Substitutions in a minibinder against a DUF3168 protein

The starting design was an 82-residue minibinder modelled against a DUF3168 domain-containing protein from Granulicella mallensis. All structures and binding outcomes here were computed, not measured.

Target: MIESGLYQLITANAGFSAIAGNRLYPLVLPDSLVQSDTTQPSATYQTVSSVPVYTNDGPAGCVLARVQFDCFAAAYADAKSVSDAIRKTLDGYTGTLPDGTPVSNCWIDNVTDSYSQDTRLYRTSTDYRVLYAQQ

Starting binder: HVGPDEELFVLSASADASLDEILQAFRTAVRKHGNRALARILAELERAGSLADLRRRMRELDIEVRPNRGGRIQMVFTAKKN

A model of the two together, with the target as the first chain:
Amino acid sequence: MIESGLYQLITANAGFSAIAGNRLYPLVLPDSLVQSDTTQPSATYQTVSSVPVYTNDGPAGCVLARVQFDCFAAAYADAKSVSDAIRKTLDGYTGTLPDGTPVSNCWIDNVTDSYSQDTRLYRTSTDYRVLYAQQ
Amino acid sequence: HVGPDEELFVLSASADASLDEILQAFRTAVRKHGNRALARILAELERAGSLADLRRRMRELDIEVRPNRGGRIQMVFTAKKN
């Protein structure tokens, strides 16, 4: 499961935690956060797809995952700042995640910004491709 | 975009890899995985007389060549399962 290692890596990053604490959630924001007009900057993660990958090197069981991070804030600049903190951690990442998962590449696939009148939250949605080895 | 009868291959080489170094990436993958469709792809690529010819053959076979960090490239494609 790639999400556990990514969660640990991102929430341990000082840049992310200074802005968003540990407010990184699977799929959706908690209701208590969304109900407040002063929602603290936060993010969600979701694996959109995963496919097995066959390589010329390294161990067997490589996977290419597409992982989406949505960053939310009451101010546009704050949503971008959370997104930038994740980008600085993940873009070009290669190494071993805190849960022991080897990652051979991680890169941005696309970025989309939006605003919801219903929640009054800005959202920066970023998709990453993560090439990793299952073990 | 990967069908149920297909496998996704991602092969890596140096961005300045020679003709032989790129072919070696495919040879290693054929040996490692034993995939017959990949062996047929390798046979077609082995006919290249130059790096430019190899790149042309890869395009014709729908092998995407992507830049990667650290001066690397990735060759991304699908091939039918055995």

The binder's first strand ran along the target's V53–N56 loop, with L8 and V10 forming backbone hydrogen bonds to Y54. Its first helix met target Y54, T55, N56 and G58. Its second strand and the following loop reached target N105, W107, D91 and G92. Each trial altered the parent, meaning the best design so far.

Trial 1 combined V10S, L11D and N68D. V10 had packed against target V53, L11 against T55 and N56, and N68 had hydrogen-bonded to N105. With these substitutions, binding was expected to decrease relative to the parent, which was kept. No reliable pose emerged. Losing nonpolar surface or adding negative charge near target D57 may have hurt, but the substitutions could not be judged separately.

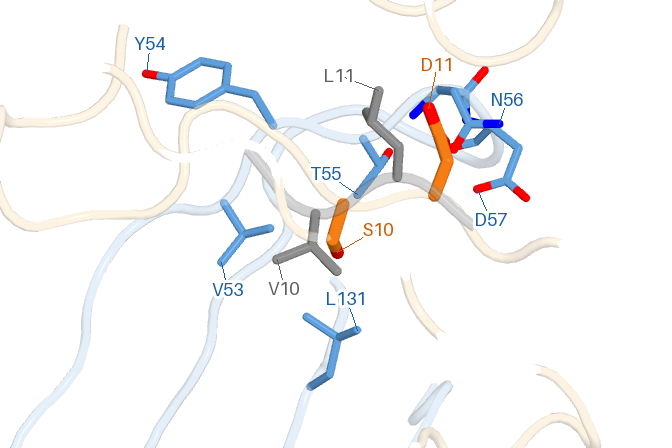
V10S and L11D, laid onto the parent's pose near target V53–D57 and L131, with old side chains gray, new ones orange and target residues blue. In every panel, a dashed line is a polar contact in that particular model; the description keeps to bonds found in a majority of the models.

Trial 2 paired E7Q with H33N. E7 had hydrogen-bonded to and packed against target Y54, while H33 touched Y54 and bonded to the T55 backbone. After these substitutions, the binder likely bound as before, so the parent stayed. Q7 preserved the glutamate's contacts, and N33 kept the T55 bond while trading Y54 for G58. Nearby gains and losses may have balanced.

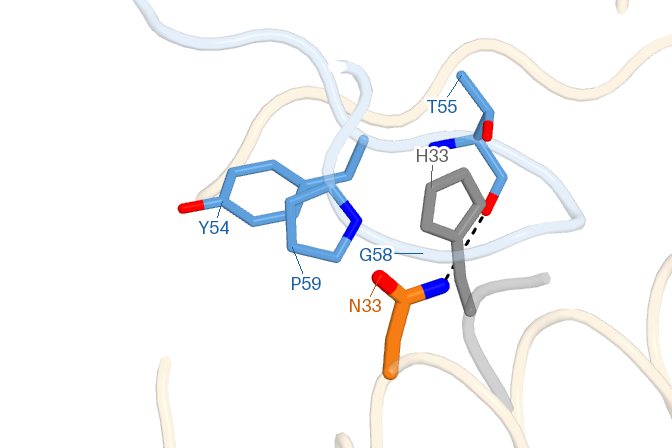
H33N beside target Y54, T55, G58 and P59.

Trial 3 introduced H1D, E7Q and R69K. H1 had no lasting target contact, E7 lay against Y54, and R69 bonded to the backbone of target D91 and G92. Owing to this combination, the modelled complex strengthened, and the variant became the parent. K69 lost the D91 bond, kept G92 and added packing against T94, while the other positions' contacts were unchanged. The lysine may have fitted this loop better, though its effect was not isolated.

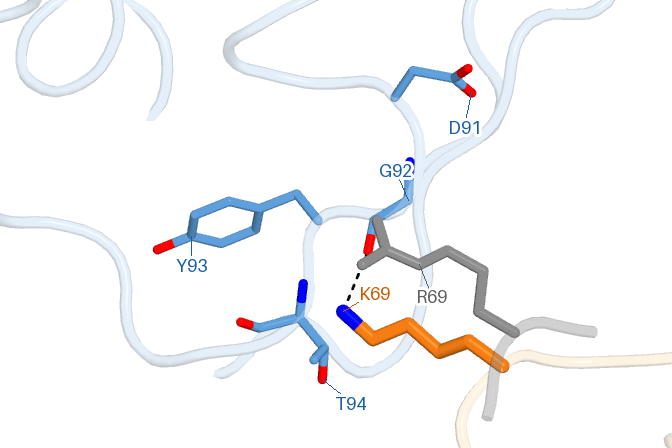
R69K beside target D91, G92, Y93 and T94.

Trial 4 made F9Q, replacing a ring that rested on target Y54. What this did to predicted binding was weaken it greatly, and it was dropped. The variant had no dependable pose. A flexible, polar amide was probably a poor substitute for a broad hydrophobic face against the tyrosine.

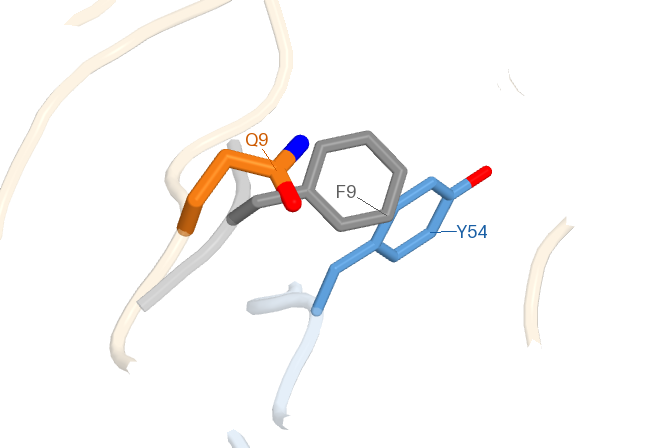
F9Q beside target Y54.

Trial 5 tested T28Y in the first helix, where threonine had touched target N56. Predicted affinity showed no real departure from the parent, which was retained. Y28 also packed against N56, so the larger ring apparently added little. Elsewhere, the backbone of binder P67 gained a bond to target N105, and K69 lost its packing against G92.

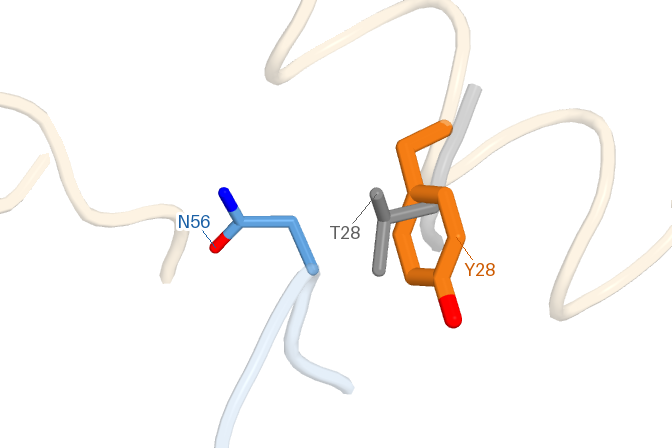
T28Y beside target N56.

Trial 6 made Q7S, where glutamine had both packed against and hydrogen-bonded to target Y54. Binding was expected to fall below the parent's, so Q7 stayed. S7 still touched Y54 but made no hydrogen bond. Serine may have been too short to cover much of the ring.

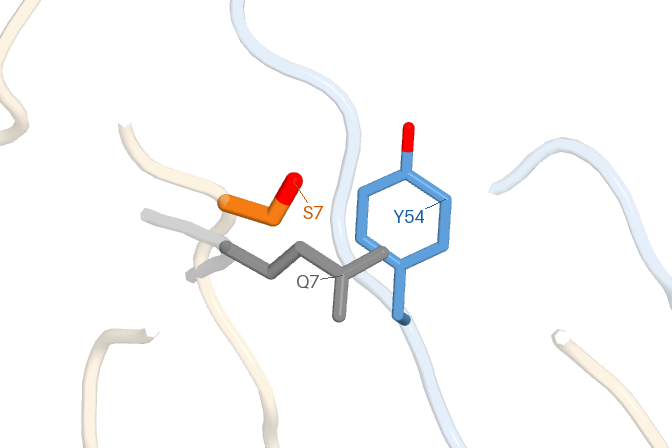
Q7S beside target Y54.

Trial 7 tried F9H, again changing the phenylalanine that lay against target Y54. After this substitution, the binder likely bound far more loosely, and F9 was kept. No convincing pose was found. Histidine is aromatic but smaller and more polar, which suggested that aromaticity alone was insufficient here.

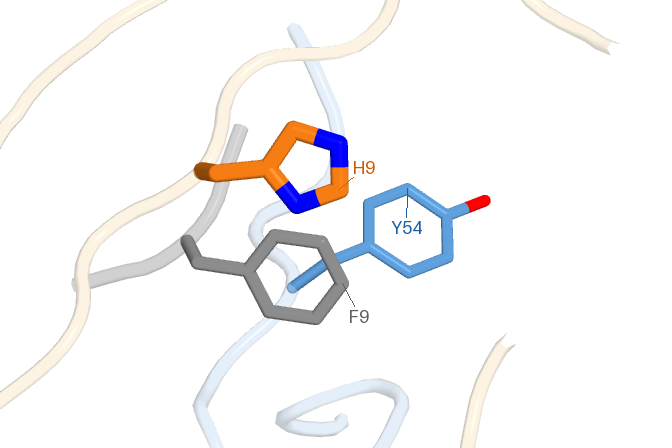
F9H beside target Y54.

Trial 8 combined Q7R and V10M. Q7 had bonded to target Y54, and V10 had packed against V53. Owing to the pair, the complex was predicted to strengthen greatly, and it became the parent. R7 packed against Y54 without the hydrogen bond. M10 kept the valine's contacts and also reached target L131, although binder L8 lost its packing on V53, and R66 its packing on W107. Methionine's longer nonpolar chain plausibly covered more hydrophobic surface, but this trial could not divide the credit.

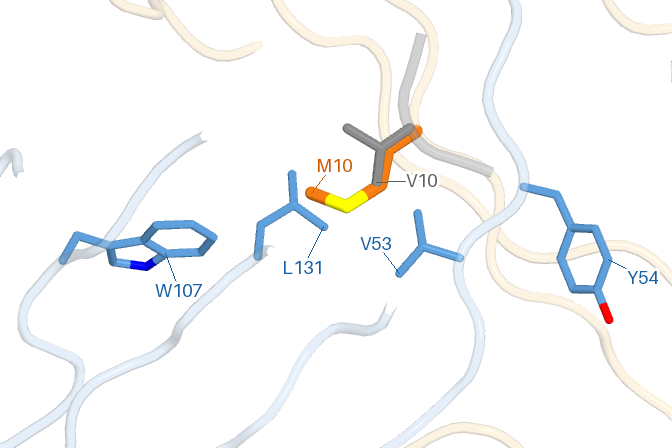
V10M among target V53, Y54, W107 and L131.

Trial 9 made F9Y, adding a hydroxyl to the ring that contacted target Y54. Its effect was to leave predicted binding about as it was, and the parent stood. Y9 still packed against Y54, probably because the six-membered ring was preserved. Farther away, binder K69 lost its packing against G92.

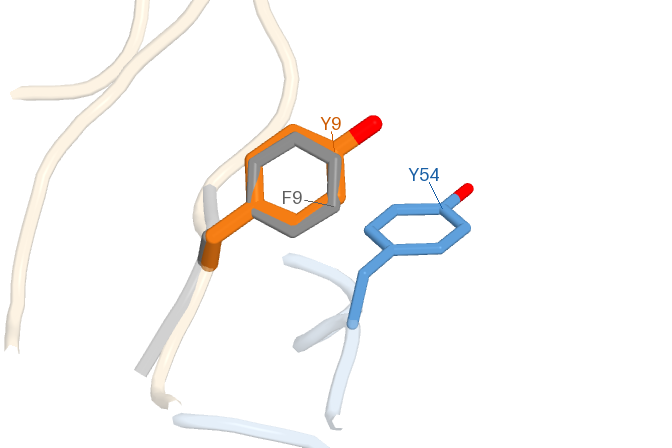
F9Y beside target Y54.

Trial 10 tested F9V at the same contact with target Y54. Predicted affinity declined from the parent's, so F9 remained. V9 still touched Y54, but despite some new contacts elsewhere, M10 lost target L131 and K69 lost its bond to G92. A small hydrophobic side chain seemed to sustain the pose better than glutamine or histidine, yet less well than a large ring.

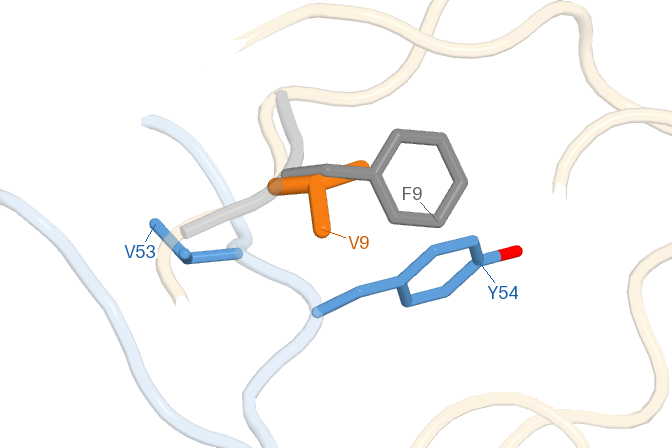
F9V beside target V53 and Y54.

Trial 11 brought together R7V, F9Y and H33Y. All the original residues had packed against target Y54, and H33 also bonded to the T55 backbone. Binding was expected to decrease sharply, and the variant was discarded. It yielded no trustworthy pose. Since F9Y alone had been tolerated, the likelier causes were the short valine, the bulky Y33 or the combination.

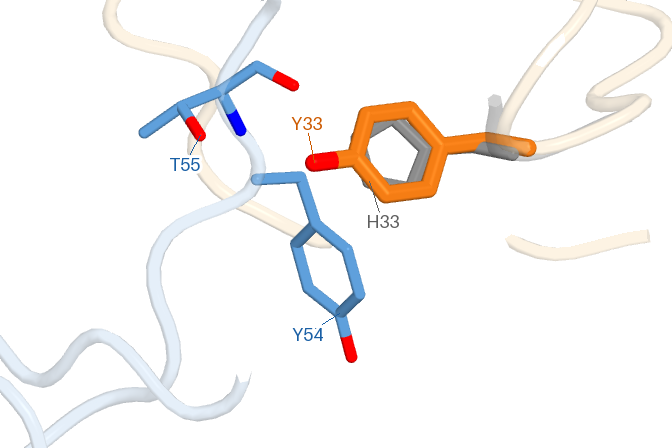
H33Y, laid onto the parent's pose beside target Y54 and T55.

Trial 12 paired V2I with L8F. V2 had only grazed target V51, and in this parent L8 contributed just its backbone bond to Y54. After these substitutions, the binder likely bound much more loosely, so neither was kept. Yet I2 packed against V51, and F8 kept the backbone bond while touching V53 and L64. These added contacts did not explain the outcome.

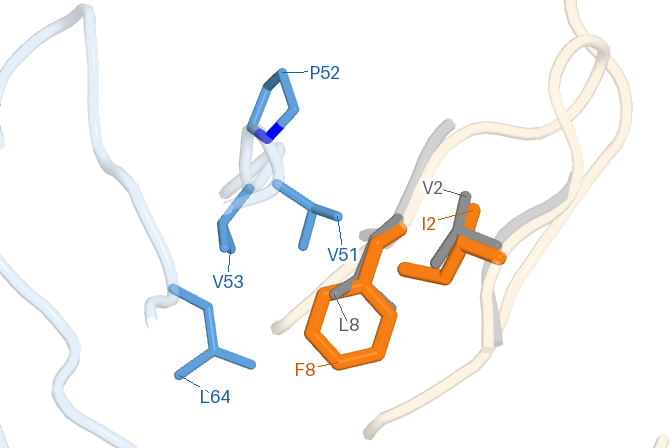
L8F and V2I near target V51, P52, V53 and L64.

Trial 13 made R66H in the second strand, where arginine had only brushed target W107. Owing to this substitution, the modelled complex strengthened greatly, and it became the parent. H66 packed against W107, and the backbones of H66 and P67 bonded to target N105. Binder L8 regained V53 and L64, although K69 lost a bond to G92. The compact ring probably sat better against tryptophan and let the strand settle closer.

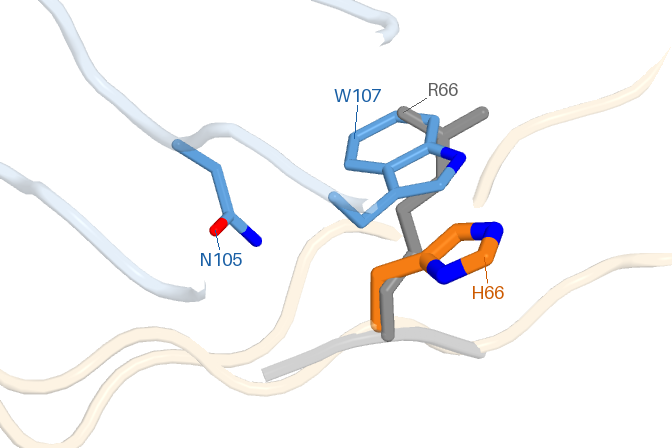
R66H beside target N105 and W107, with the old binder laid onto the new pose.

Trial 14 combined R7Q, F9Y and R40A. R7 and F9 had packed against target Y54, while R40, in the second helix, had no consistent target contact. Together they left predicted binding essentially unchanged, and the parent was retained. Q7 and Y9 both packed against Y54, Q7 added a hydrogen bond to it, and A40 stayed out of the interface. The packing that mattered had apparently survived.

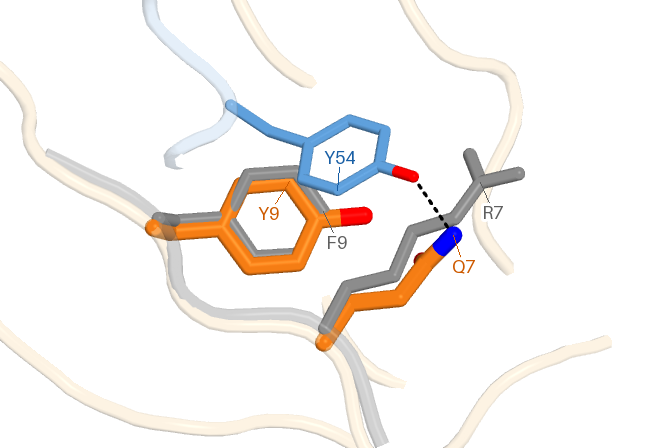
R7Q and F9Y beside target Y54.

Trial 15 tested R7Q alone, at the arginine lying against target Y54. Predicted affinity stayed level with the parent's, and R7 remained. Q7 packed against Y54, this time without a hydrogen bond. Neither the charge nor that bond seemed essential, which pointed to V10M as the likelier source of the gain in trial 8.

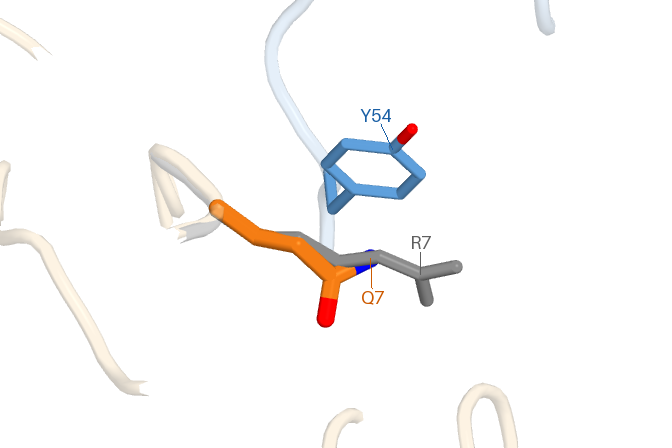
R7Q beside target Y54.

Trial 16 made R7W at the same contact with target Y54. Binding was expected to decrease relative to the parent, and the substitution was rejected. W7 still touched Y54, so the contacts offered no clear explanation. A rigid, bulky ring may have fitted less well than a long, flexible chain.

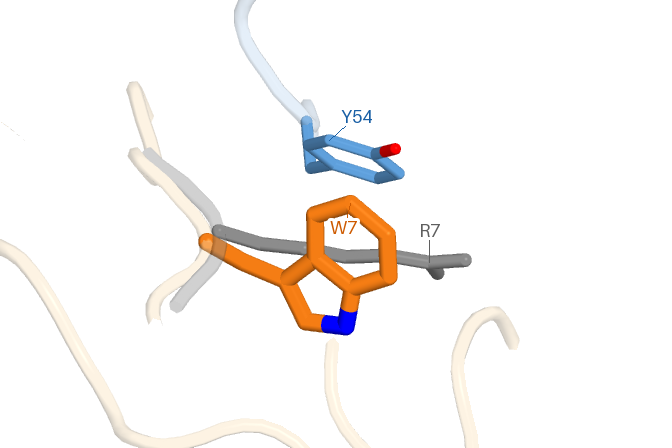
R7W beside target Y54.

The best design was the one from trial 13, carrying H1D, E7R, V10M, R66H and R69K. It had a confidently modelled interface and was predicted to bind far better than the starting design.

Final binder: DVGPDERLFMLSASADASLDEILQAFRTAVRKHGNRALARILAELERAGSLADLRRRMRELDIEVHPNKGGRIQMVFTAKKN

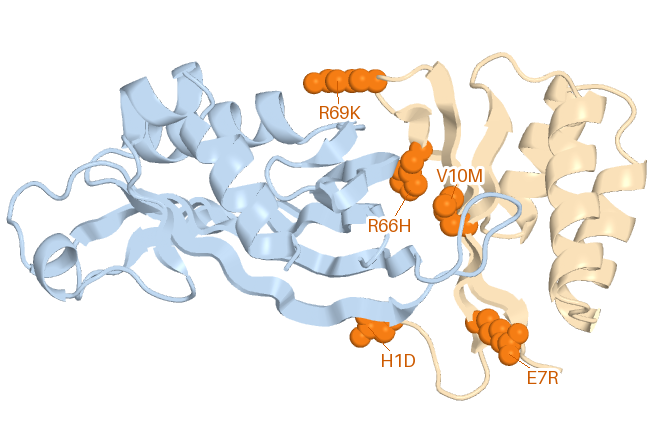
The final complex, with the target pale blue, the binder pale orange and side chains that differ from the start as orange spheres.

The predictions favored a binder whose first strand paired with the target's Y54 backbone through positions 8 and 10, with side chains gathered around the tyrosine ring. Binder position 9 did best with phenylalanine or tyrosine, while valine was weaker and glutamine and histidine much weaker. Position 7 suited a long, flexible, polar residue such as arginine or glutamine, rather than serine or tryptophan. Methionine at position 10, spanning target V53 and L131, was the probable preference there.

At the other patch, the predictions favored histidine at binder position 66 against target W107, with the adjoining backbone bonded to N105. Lysine at position 69, along the target's K88, D91 and G92 backbone, was carried forward but never tested alone. The models argued against combining polar replacements at positions 10 and 11 with N68D, against enlarging positions 2 and 8 together, and against combining V7 and Y33 beside Y9. Extra contacts alone did not reliably improve predicted binding.